Two sequences open this account, and both chains are numbered sequentially from their first residue, so the nanobody positions do not follow an antibody numbering scheme.

Target, a DUF1652 domain-containing protein from Pseudomonas: MFLSALELRNIIESSFLPKRCQCTLTPELSMTIKVYSDRETDHLDLIKTGIDAKHLNGCREINELITELREDMQKRADVQPLHPDRKAL

Starting nanobody: QVQLVESGGGLVQAGGSLRLSCAASGSISSLGAMGWYRQAPGKQRELVATINYFGFPRYADSVKGRFTISRDNAKNTVYLQMNSLKPEDTAVYYCRHMGREGGEPFDYWGQGTQVTVSS

A model of the two together, with the target as the first chain:
Amino acid sequence: MFLSALELRNIIESSFLPKRCQCTLTPELSMTIKVYSDRETDHLDLIKTGIDAKHLNGCREINELITELREDMQKRADVQPLHPDRKAL
Amino acid sequence: QVQLVESGGGLVQAGGSLRLSCAASGSISSLGAMGWYRQAPGKQRELVATINYFGFPRYADSVKGRFTISRDNAKNTVYLQMNSLKPEDTAVYYCRHMGREGGEPFDYWGQGTQVTVSS
């Protein structure tokens, strides 16, 4: 394709810096994205699975994905303060 | 090694504009994020703006609508256009390039450039 798997992962992961982001891709081009908390290495701010990477070929598609993920992360952050600390894991 | 060189800082009156530039030297992938941070006296360093490889920006709420980040991937250079400057924008502004080169992470900071906004 137009981007190698490594290039695609680098672009996506760097879009969430300084948060650590792990992007993994199967041979079938199914993508999983994990964005980790700044404060806790074992805590996830977001996990999204089953992303079809076959159509992530350009600027628009990748930026739309990043927008959706950032919105999802914000919605989770907004809900987390409403839960007891011990139950929010 | 990579060196980040900032330019464009200075003294300006409130309501004025400045344009910061930061060029990366050396061998560094342009696939990473580029950004600007600032640190005012007695405060923690804070994010001002970031921009990904494709030019998709993110801004701190305090600068939205006034600042514009852009990048030139061919020159490995990031820019910050600062309009409608306020005394609260007074800080040392730092350029940052972050990402991965292959599997190897990188995280580089510039030396900083002073921006002073007088009332």

The site on the target was built mostly from helical residues. One group ran from L6 to S15 and included E7, R9, N10, I11, E13 and S14; the other ran from C59 to R70 and included I62, N63, I66 and T67. The loop residues M1, L3, L17, P18 and G58 completed it. The surface was therefore mixed: greasy around I11, C59, I62 and I66, acidic at E7 and E13, basic at R9 and R70, and polar at S14, S15 and N63.

All of this is computed, not measured: structures came from a prediction model, and each sequence change was judged by how that model scored the interface. Whether any of these nanobodies really binds is unknown.

In the starting design, CDR1 placed L31 against the target's E7 and I11, and A33 against S14. In CDR2, N52 hydrogen-bonded to S15 and N63, Y53 and F54 covered I11, F54 also reached C59 and I62, F56 lay over N63, I66, T67 and R70, and R58 sat near R70. In CDR3, M98 met L17 and R100 formed a salt bridge with E13. This design served as the first template, and a mutant replaced it only if it scored higher.

The first mutant carried R96H, at the start of CDR3, where the arginine made only slight contact with the target's P18. It scored below the template, which stayed as it was. The model did not settle on a reliable placement for the mutant, so no new contacts could be read, and the old ones were too slight to explain the loss.

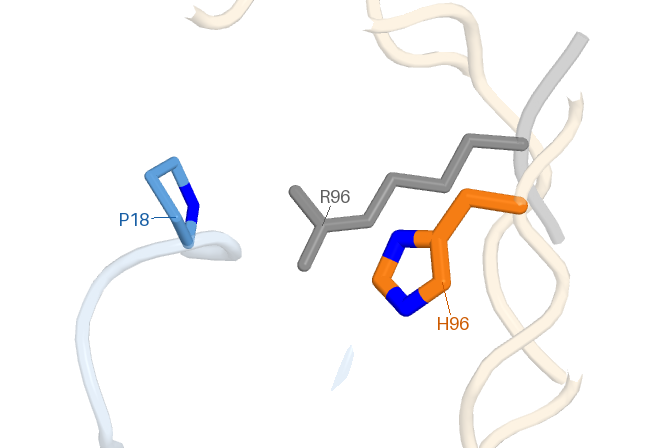
R96H on the nanobody near the target's P18, with the old side chain in gray, the new one in orange and the target in blue. Each close-up shows one of several predicted models, with close polar atoms joined by dashes; the text follows the consensus of the predictions, so the two can differ.

Next came F54Y in CDR2. F54 lay against I11, C59 and I62, the greasy part of the site. The calculation strongly disfavored the substitution, and the template was kept. The mutant's pose was too uncertain to interpret. Tyrosine keeps the ring but adds a polar hydroxyl, which probably suited these nonpolar neighbors poorly.

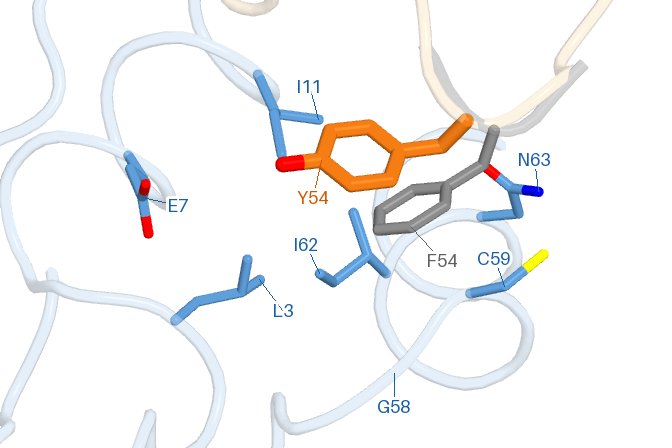
F54Y laid onto the template's pose, with the target's L3, E7, I11, G58, C59, I62 and N63.

The substitution F56Y came two residues along the same loop. F56 covered N63, I66, T67 and R70. This change was predicted to be neutral, and the template was not replaced. Y56 held all four contacts and added a hydrogen bond to T67, while the backbone of F54 gained one to N63. With the ring's contacts preserved, the extra polar contacts seem to have counted for little in the score.

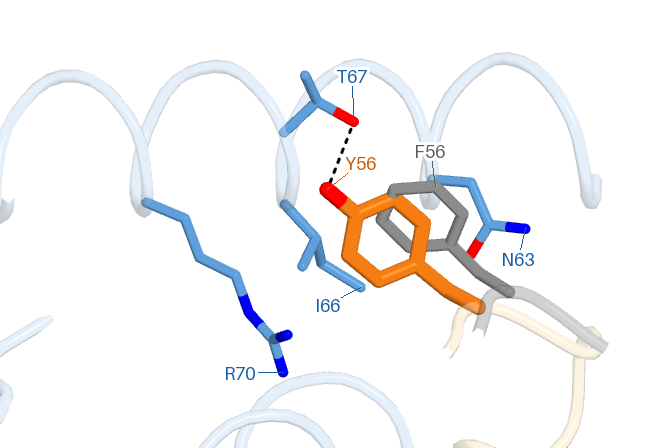
F56Y beside the target's N63, I66, T67 and R70.

R96W returned to the start of CDR3 and the arginine that lightly met P18. The modelled interface deteriorated, so R96 remained. Again the placement was unreliable, and the contacts offer no explanation for the loss.

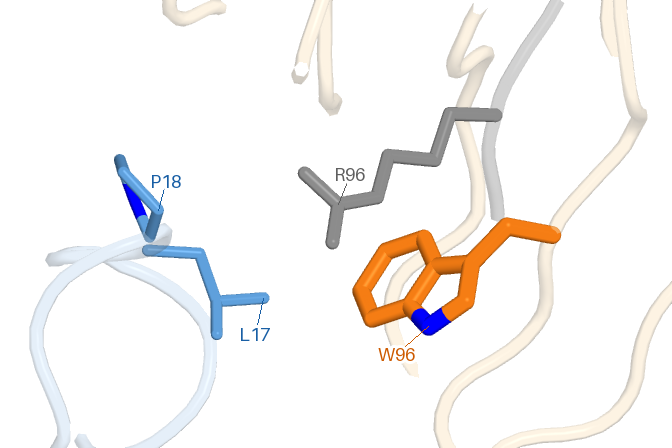
R96W near the target's L17 and P18.

G32Y put a large aromatic side chain in CDR1, where the glycine had only grazed S14. The mutant scored below the template and was dropped. Its contacts could not be read with any confidence. A likely reason is size: tyrosine needs room that glycine does not.

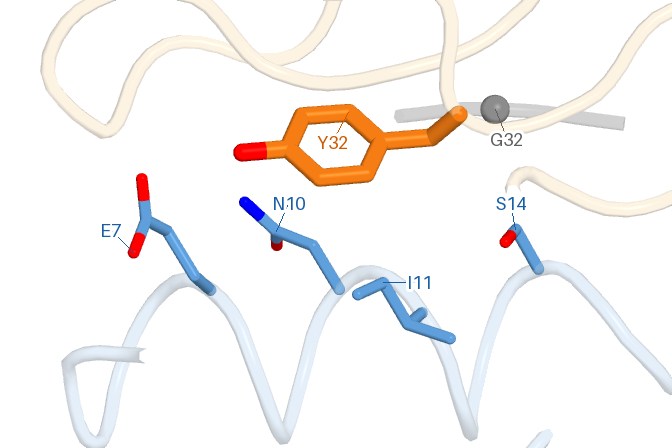
G32Y with the target's E7, N10, I11 and S14.

One position earlier, L31D replaced a leucine that rested on E7 and I11 and whose backbone hydrogen-bonded to S14. A large loss was predicted, and L31 stayed. The model gave no dependable pose for the mutant. Aspartate would bring a negative charge close to the target's acidic E7 and give up the leucine's nonpolar contact with I11, and either could plausibly hurt.

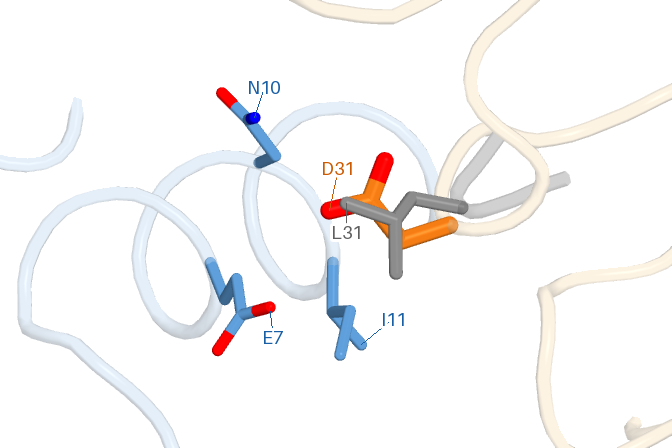
L31D with the target's E7, N10 and I11.

The following mutant combined three substitutions: Y53Q in CDR2, and G99N and G102F in CDR3. Y53 lay on I11, G99 came near S14 and L17, and G102 came near L6 and N10, both glycines only lightly. The combination scored far below the template, which was retained. No trustworthy set of new contacts emerged. Losing the aromatic ring over I11 may have contributed, but with three changes made at once, the damage cannot be assigned to any one of them.

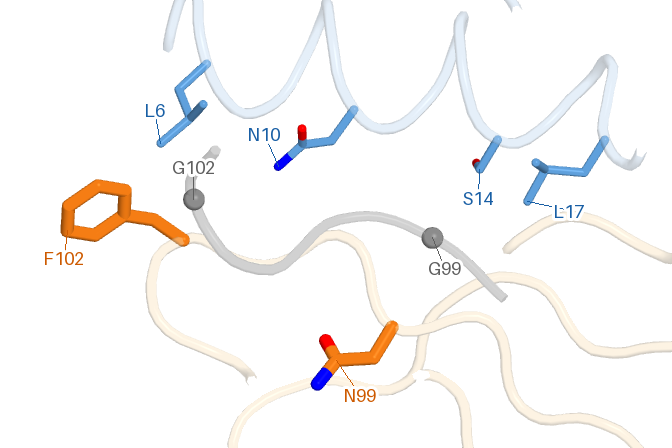
G99N and G102F near the target's L6, N10, S14 and L17.

Another triple mutant joined F56Y and R58F in CDR2 with M98R in CDR3. F56 covered N63, I66, T67 and R70; R58 held its positive charge close to that of R70; M98 rested on L17. The calculation favored this mutant by a wide margin, and all three substitutions were carried into the new template. Y56 kept its partners and hydrogen-bonded to T67, F58 lay against R70, and R98 stayed on L17. Elsewhere, L31 reached N10, the A33 backbone hydrogen-bonded to S14, and F54 reached G58. F56Y alone had been neutral, so the gain probably needed R58F, M98R or the combination. Replacing a positive charge near R70 with an uncharged ring is a plausible part of it, though neither change was tested alone.

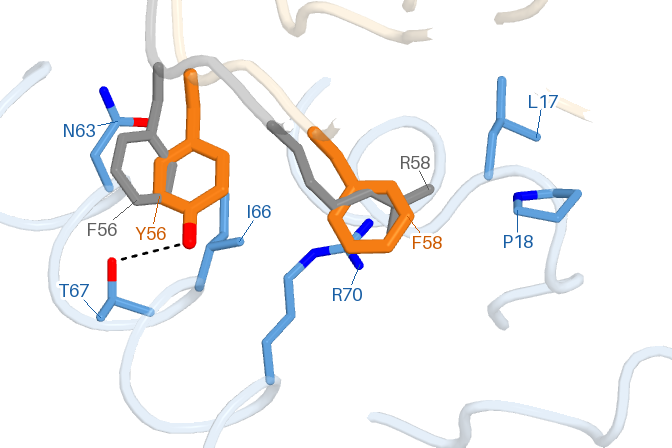
F56Y and R58F with the target's L17, P18, N63, I66, T67 and R70.

On this template, Y56F, F58I and G102R were made together. Y56 covered N63, I66, T67 and R70 and hydrogen-bonded to T67, F58 lay on R70, and G102 had no lasting contact with the target. The result was a predicted loss, so Y56, F58 and G102 remained. F56 kept the four contacts without the hydrogen bond, I58 still touched R70, and R102 found no steady partner. The A33 backbone also lost its bond to S14. Isoleucine lacks the flat aromatic face that phenylalanine could offer R70, which may have mattered, but the three effects cannot be separated.

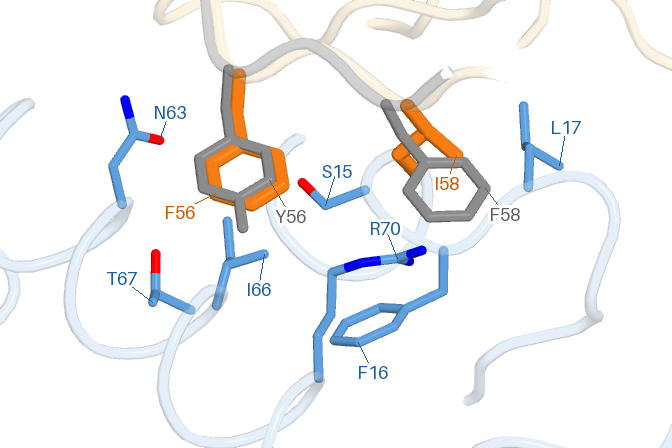
Y56F and F58I with the target's S15, F16, L17, N63, I66, T67 and R70.

A33Q changed a small CDR1 residue that lay on S14 and hydrogen-bonded to it through its own backbone. The mutant scored far below the template, and alanine was kept. The Q33 side chain did form hydrogen bonds to the backbone of S14 and L17. In exchange, L31 lost N10, Y56 lost its hydrogen bond to T67, and R100 was no longer close to R9. The longer side chain probably disturbed its surroundings more than its new bonds repaid.

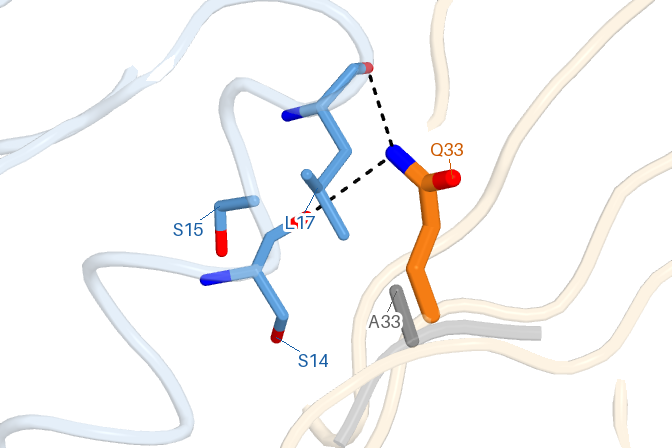
A33Q with the target's S14, S15 and L17.

G99F placed a phenylalanine in CDR3 where the glycine had come only lightly near N10. This was predicted to be strongly deleterious, and G99 stayed. F99 made no more of N10 than the glycine had, while L31 lost its contact with N10 and the A33 backbone lost its bond to S14. The added bulk apparently cost contacts nearby without earning any of its own.

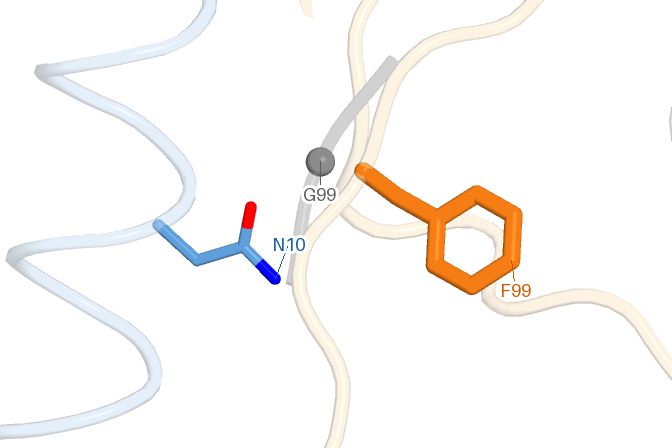
G99F beside the target's N10.

R96H was then tried again, now on the newer template, where R96 lightly touched L17. This time the mutant scored above the template, and H96 was carried forward. The histidine touched L17 no more firmly than the arginine had. R98 gained contact with S14, but L31 lost N10, and R100 lost both its proximity to R9 and a backbone hydrogen bond to N10. These contacts do not account for the improvement. The same substitution had scored lower on the starting design, so its effect depended on the surrounding sequence.

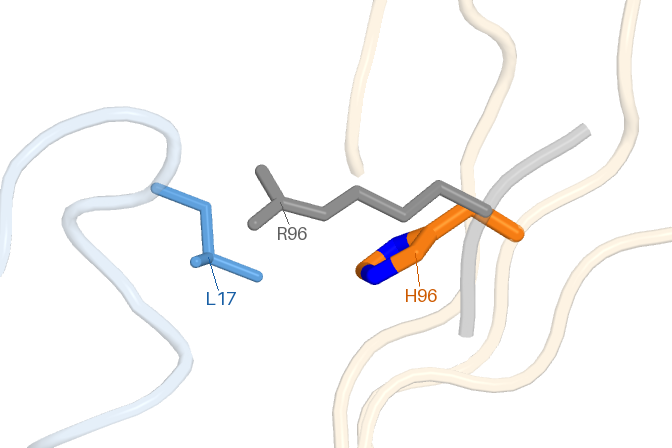
R96H near the target's L17.

A33G took the CDR1 alanine, which lay on S14 with a backbone hydrogen bond to it, down to no side chain at all. The modelled interface deteriorated, and A33 was retained. G33 only skimmed S14 and L17. Y37 gained P18, and T50 and H96 both gained L17, but R98 lost S14. The lost methyl group and the weakened hold on S14 probably outweighed those gains.

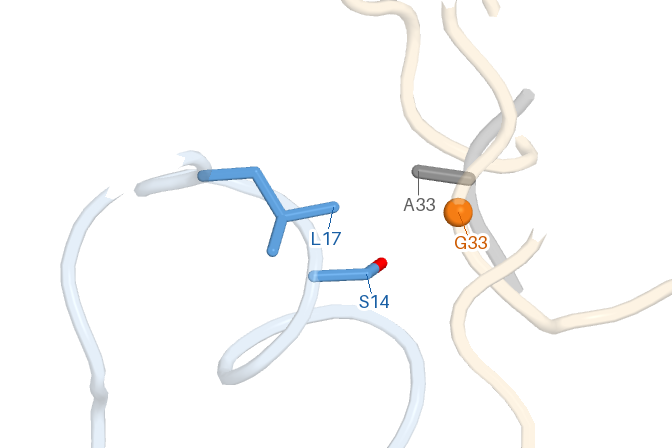
A33G with the target's S14 and L17.

L31K replaced the leucine that rested on E7 and I11. The calculation favored the substitution, and K31 joined the template. Lysine kept both contacts, added L3, and formed a salt bridge with E7. The S30 backbone gained a hydrogen bond to N10, while R100 again came near the like-charged R9. The most likely reason is the pairing of opposite charges at E7, which fits the large loss predicted for aspartate at this position.

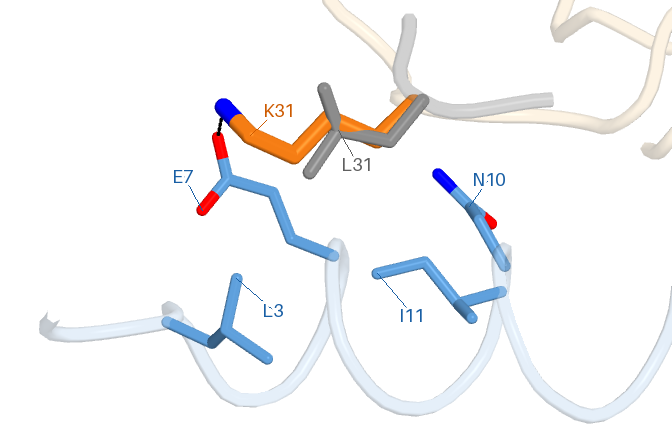
L31K with the target's L3, E7, N10 and I11.

N52D altered a CDR2 asparagine that hydrogen-bonded to both S15 and N63. The mutant scored below the template, so N52 stayed. D52 kept S15 and formed a salt bridge with R70, but lost the bond to N63. S30 hydrogen-bonded to N10, T50 gained L17 and F54 gained N63, yet F54 gave up M1, L3 and G58. A new charge pair evidently did not make up for the lost contacts.

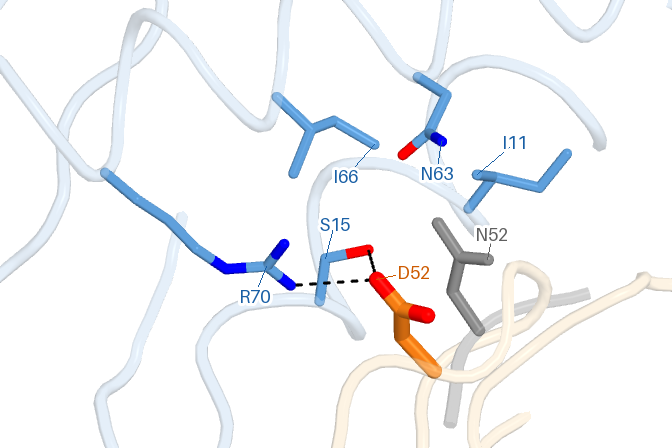
N52D with the target's I11, S15, N63, I66 and R70.

Y56H exchanged the tyrosine that covered N63, I66 and T67 and hydrogen-bonded to T67. It was predicted to make essentially no difference, and the template kept Y56. H56 still covered N63 and I66 and still hydrogen-bonded to T67. Another ring able to hydrogen-bond seems to have served about equally well.

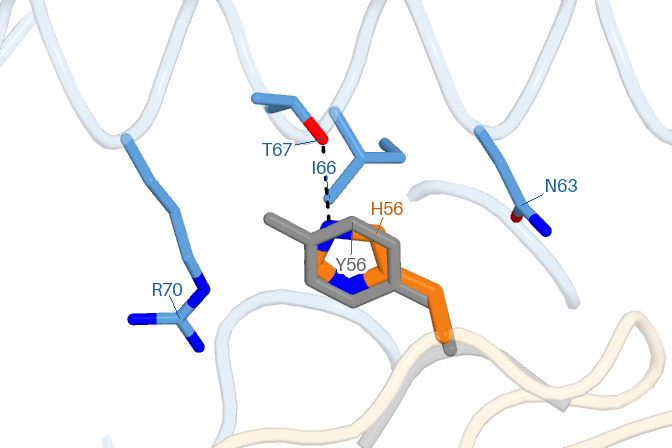
Y56H with the target's N63, I66, T67 and R70.

Three CDR2 substitutions followed together: T50S, N52S and Y56T. T50 only brushed L17, N52 hydrogen-bonded to S15 and N63, and Y56 covered N63, I66 and T67 with a hydrogen bond to T67. A large loss was predicted, and none was kept. S50 came lightly near S14, S52 had only slight contact with S15 and N63, T56 retained just a hydrogen bond to N63, and F54 lost G58. Smaller side chains probably left much of this surface uncovered, though the share of each change is unknown.

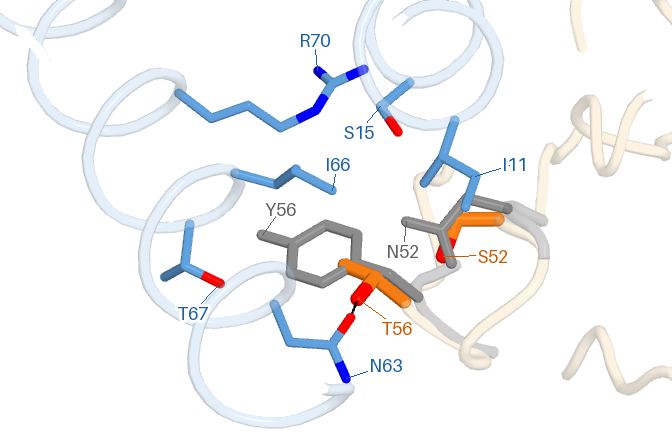
N52S and Y56T with the target's I11, S15, N63, I66, T67 and R70.

A33Q was repeated on the current template, where A33 still lay on S14 and bonded to it through its backbone. Once more the mutant scored far lower, and A33 remained. The Q33 side chain hydrogen-bonded to the S14 backbone, but N52 lost its bond to S15, Y53 lost I11, and R100 lost its hydrogen bond to N10. As before, the larger residue probably upset its neighbors.

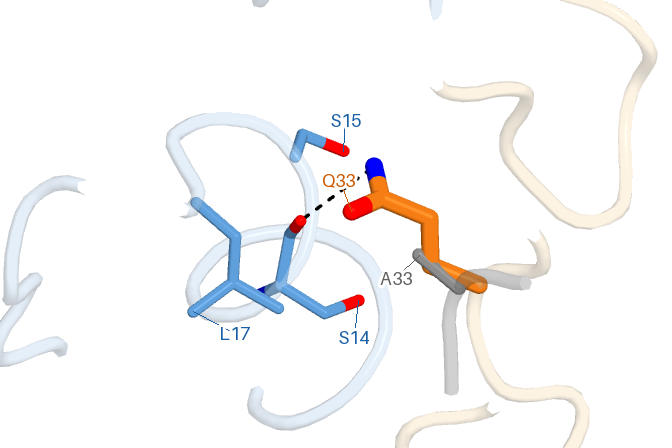
A33Q with the target's S14, S15 and L17 on the later template.

The last mutant combined F54N and F58L in CDR2 with R98M in CDR3. F54 touched M1, L3, I11, G58, C59 and I62, with a backbone hydrogen bond to N63; F58 lay on R70; R98 met S14 and L17. The combination was predicted to be highly deleterious, and the template stood. The model could not place it reliably. Putting polar asparagine among so many nonpolar residues is a likely contributor, but the three changes were not separated.

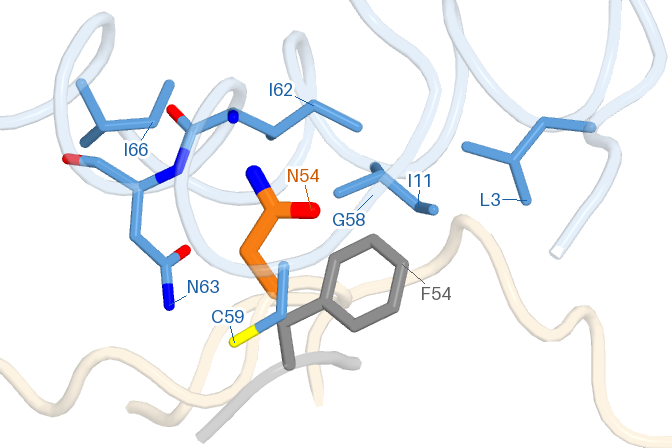
F54N laid onto the template's pose, with the target's L3, I11, G58, C59, I62, N63 and I66.

The best design overall was therefore the template that came out of L31K. It carried L31K, F56Y, R58F, R96H and M98R, and it scored far above the starting nanobody, with a confidently predicted interface.

Final nanobody: QVQLVESGGGLVQAGGSLRLSCAASGSISSKGAMGWYRQAPGKQRELVATINYFGYPFYADSVKGRFTISRDNAKNTVYLQMNSLKPEDTAVYYCHHRGREGGEPFDYWGQGTQVTVSS

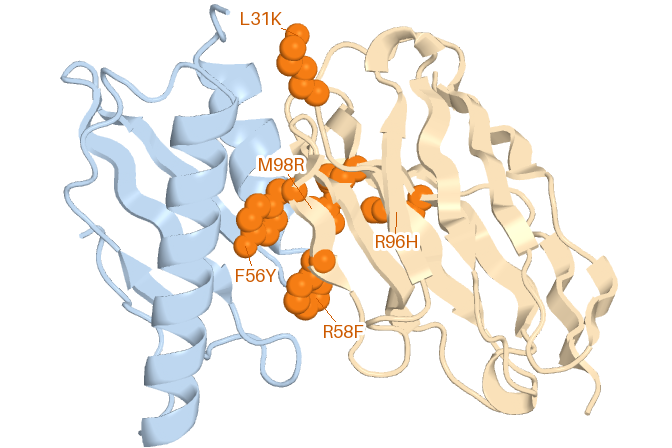
The whole final complex, with the target in pale blue, the nanobody in pale orange, and the side chains that differ from the start as orange spheres.

What the predictions favored at this site was a greasy CDR2 center, small residues at tight points, and charges matched to their neighbors. Position 54 called for phenylalanine, set among I11, C59 and I62; even tyrosine scored far lower. Position 56 accepted phenylalanine, tyrosine or histidine with little difference when changed alone, so a ring over N63 and I66 appears to be what counts. Position 52 was best as asparagine, bonded to S15 and N63; aspartate scored lower despite its salt bridge to R70.

In CDR1, position 31 favored lysine opposite E7, and aspartate there is best avoided. Position 33 favored alanine, with glycine lower and glutamine much lower on both templates. Glycine also looked preferable to a bulky aromatic at positions 32 and 99.

Other lessons are less certain. Phenylalanine at 58, against R70, and arginine at 98, near L17, arrived together in a much better design and were only ever changed in combinations, so their separate worth is unresolved. Y53, over I11, was tested only alongside other changes. R100, with its salt bridge to E13, was never changed, so its importance is inferred from contacts alone. Position 96 depended on context, and histidine there is worth retesting whenever the surrounding sequence changes.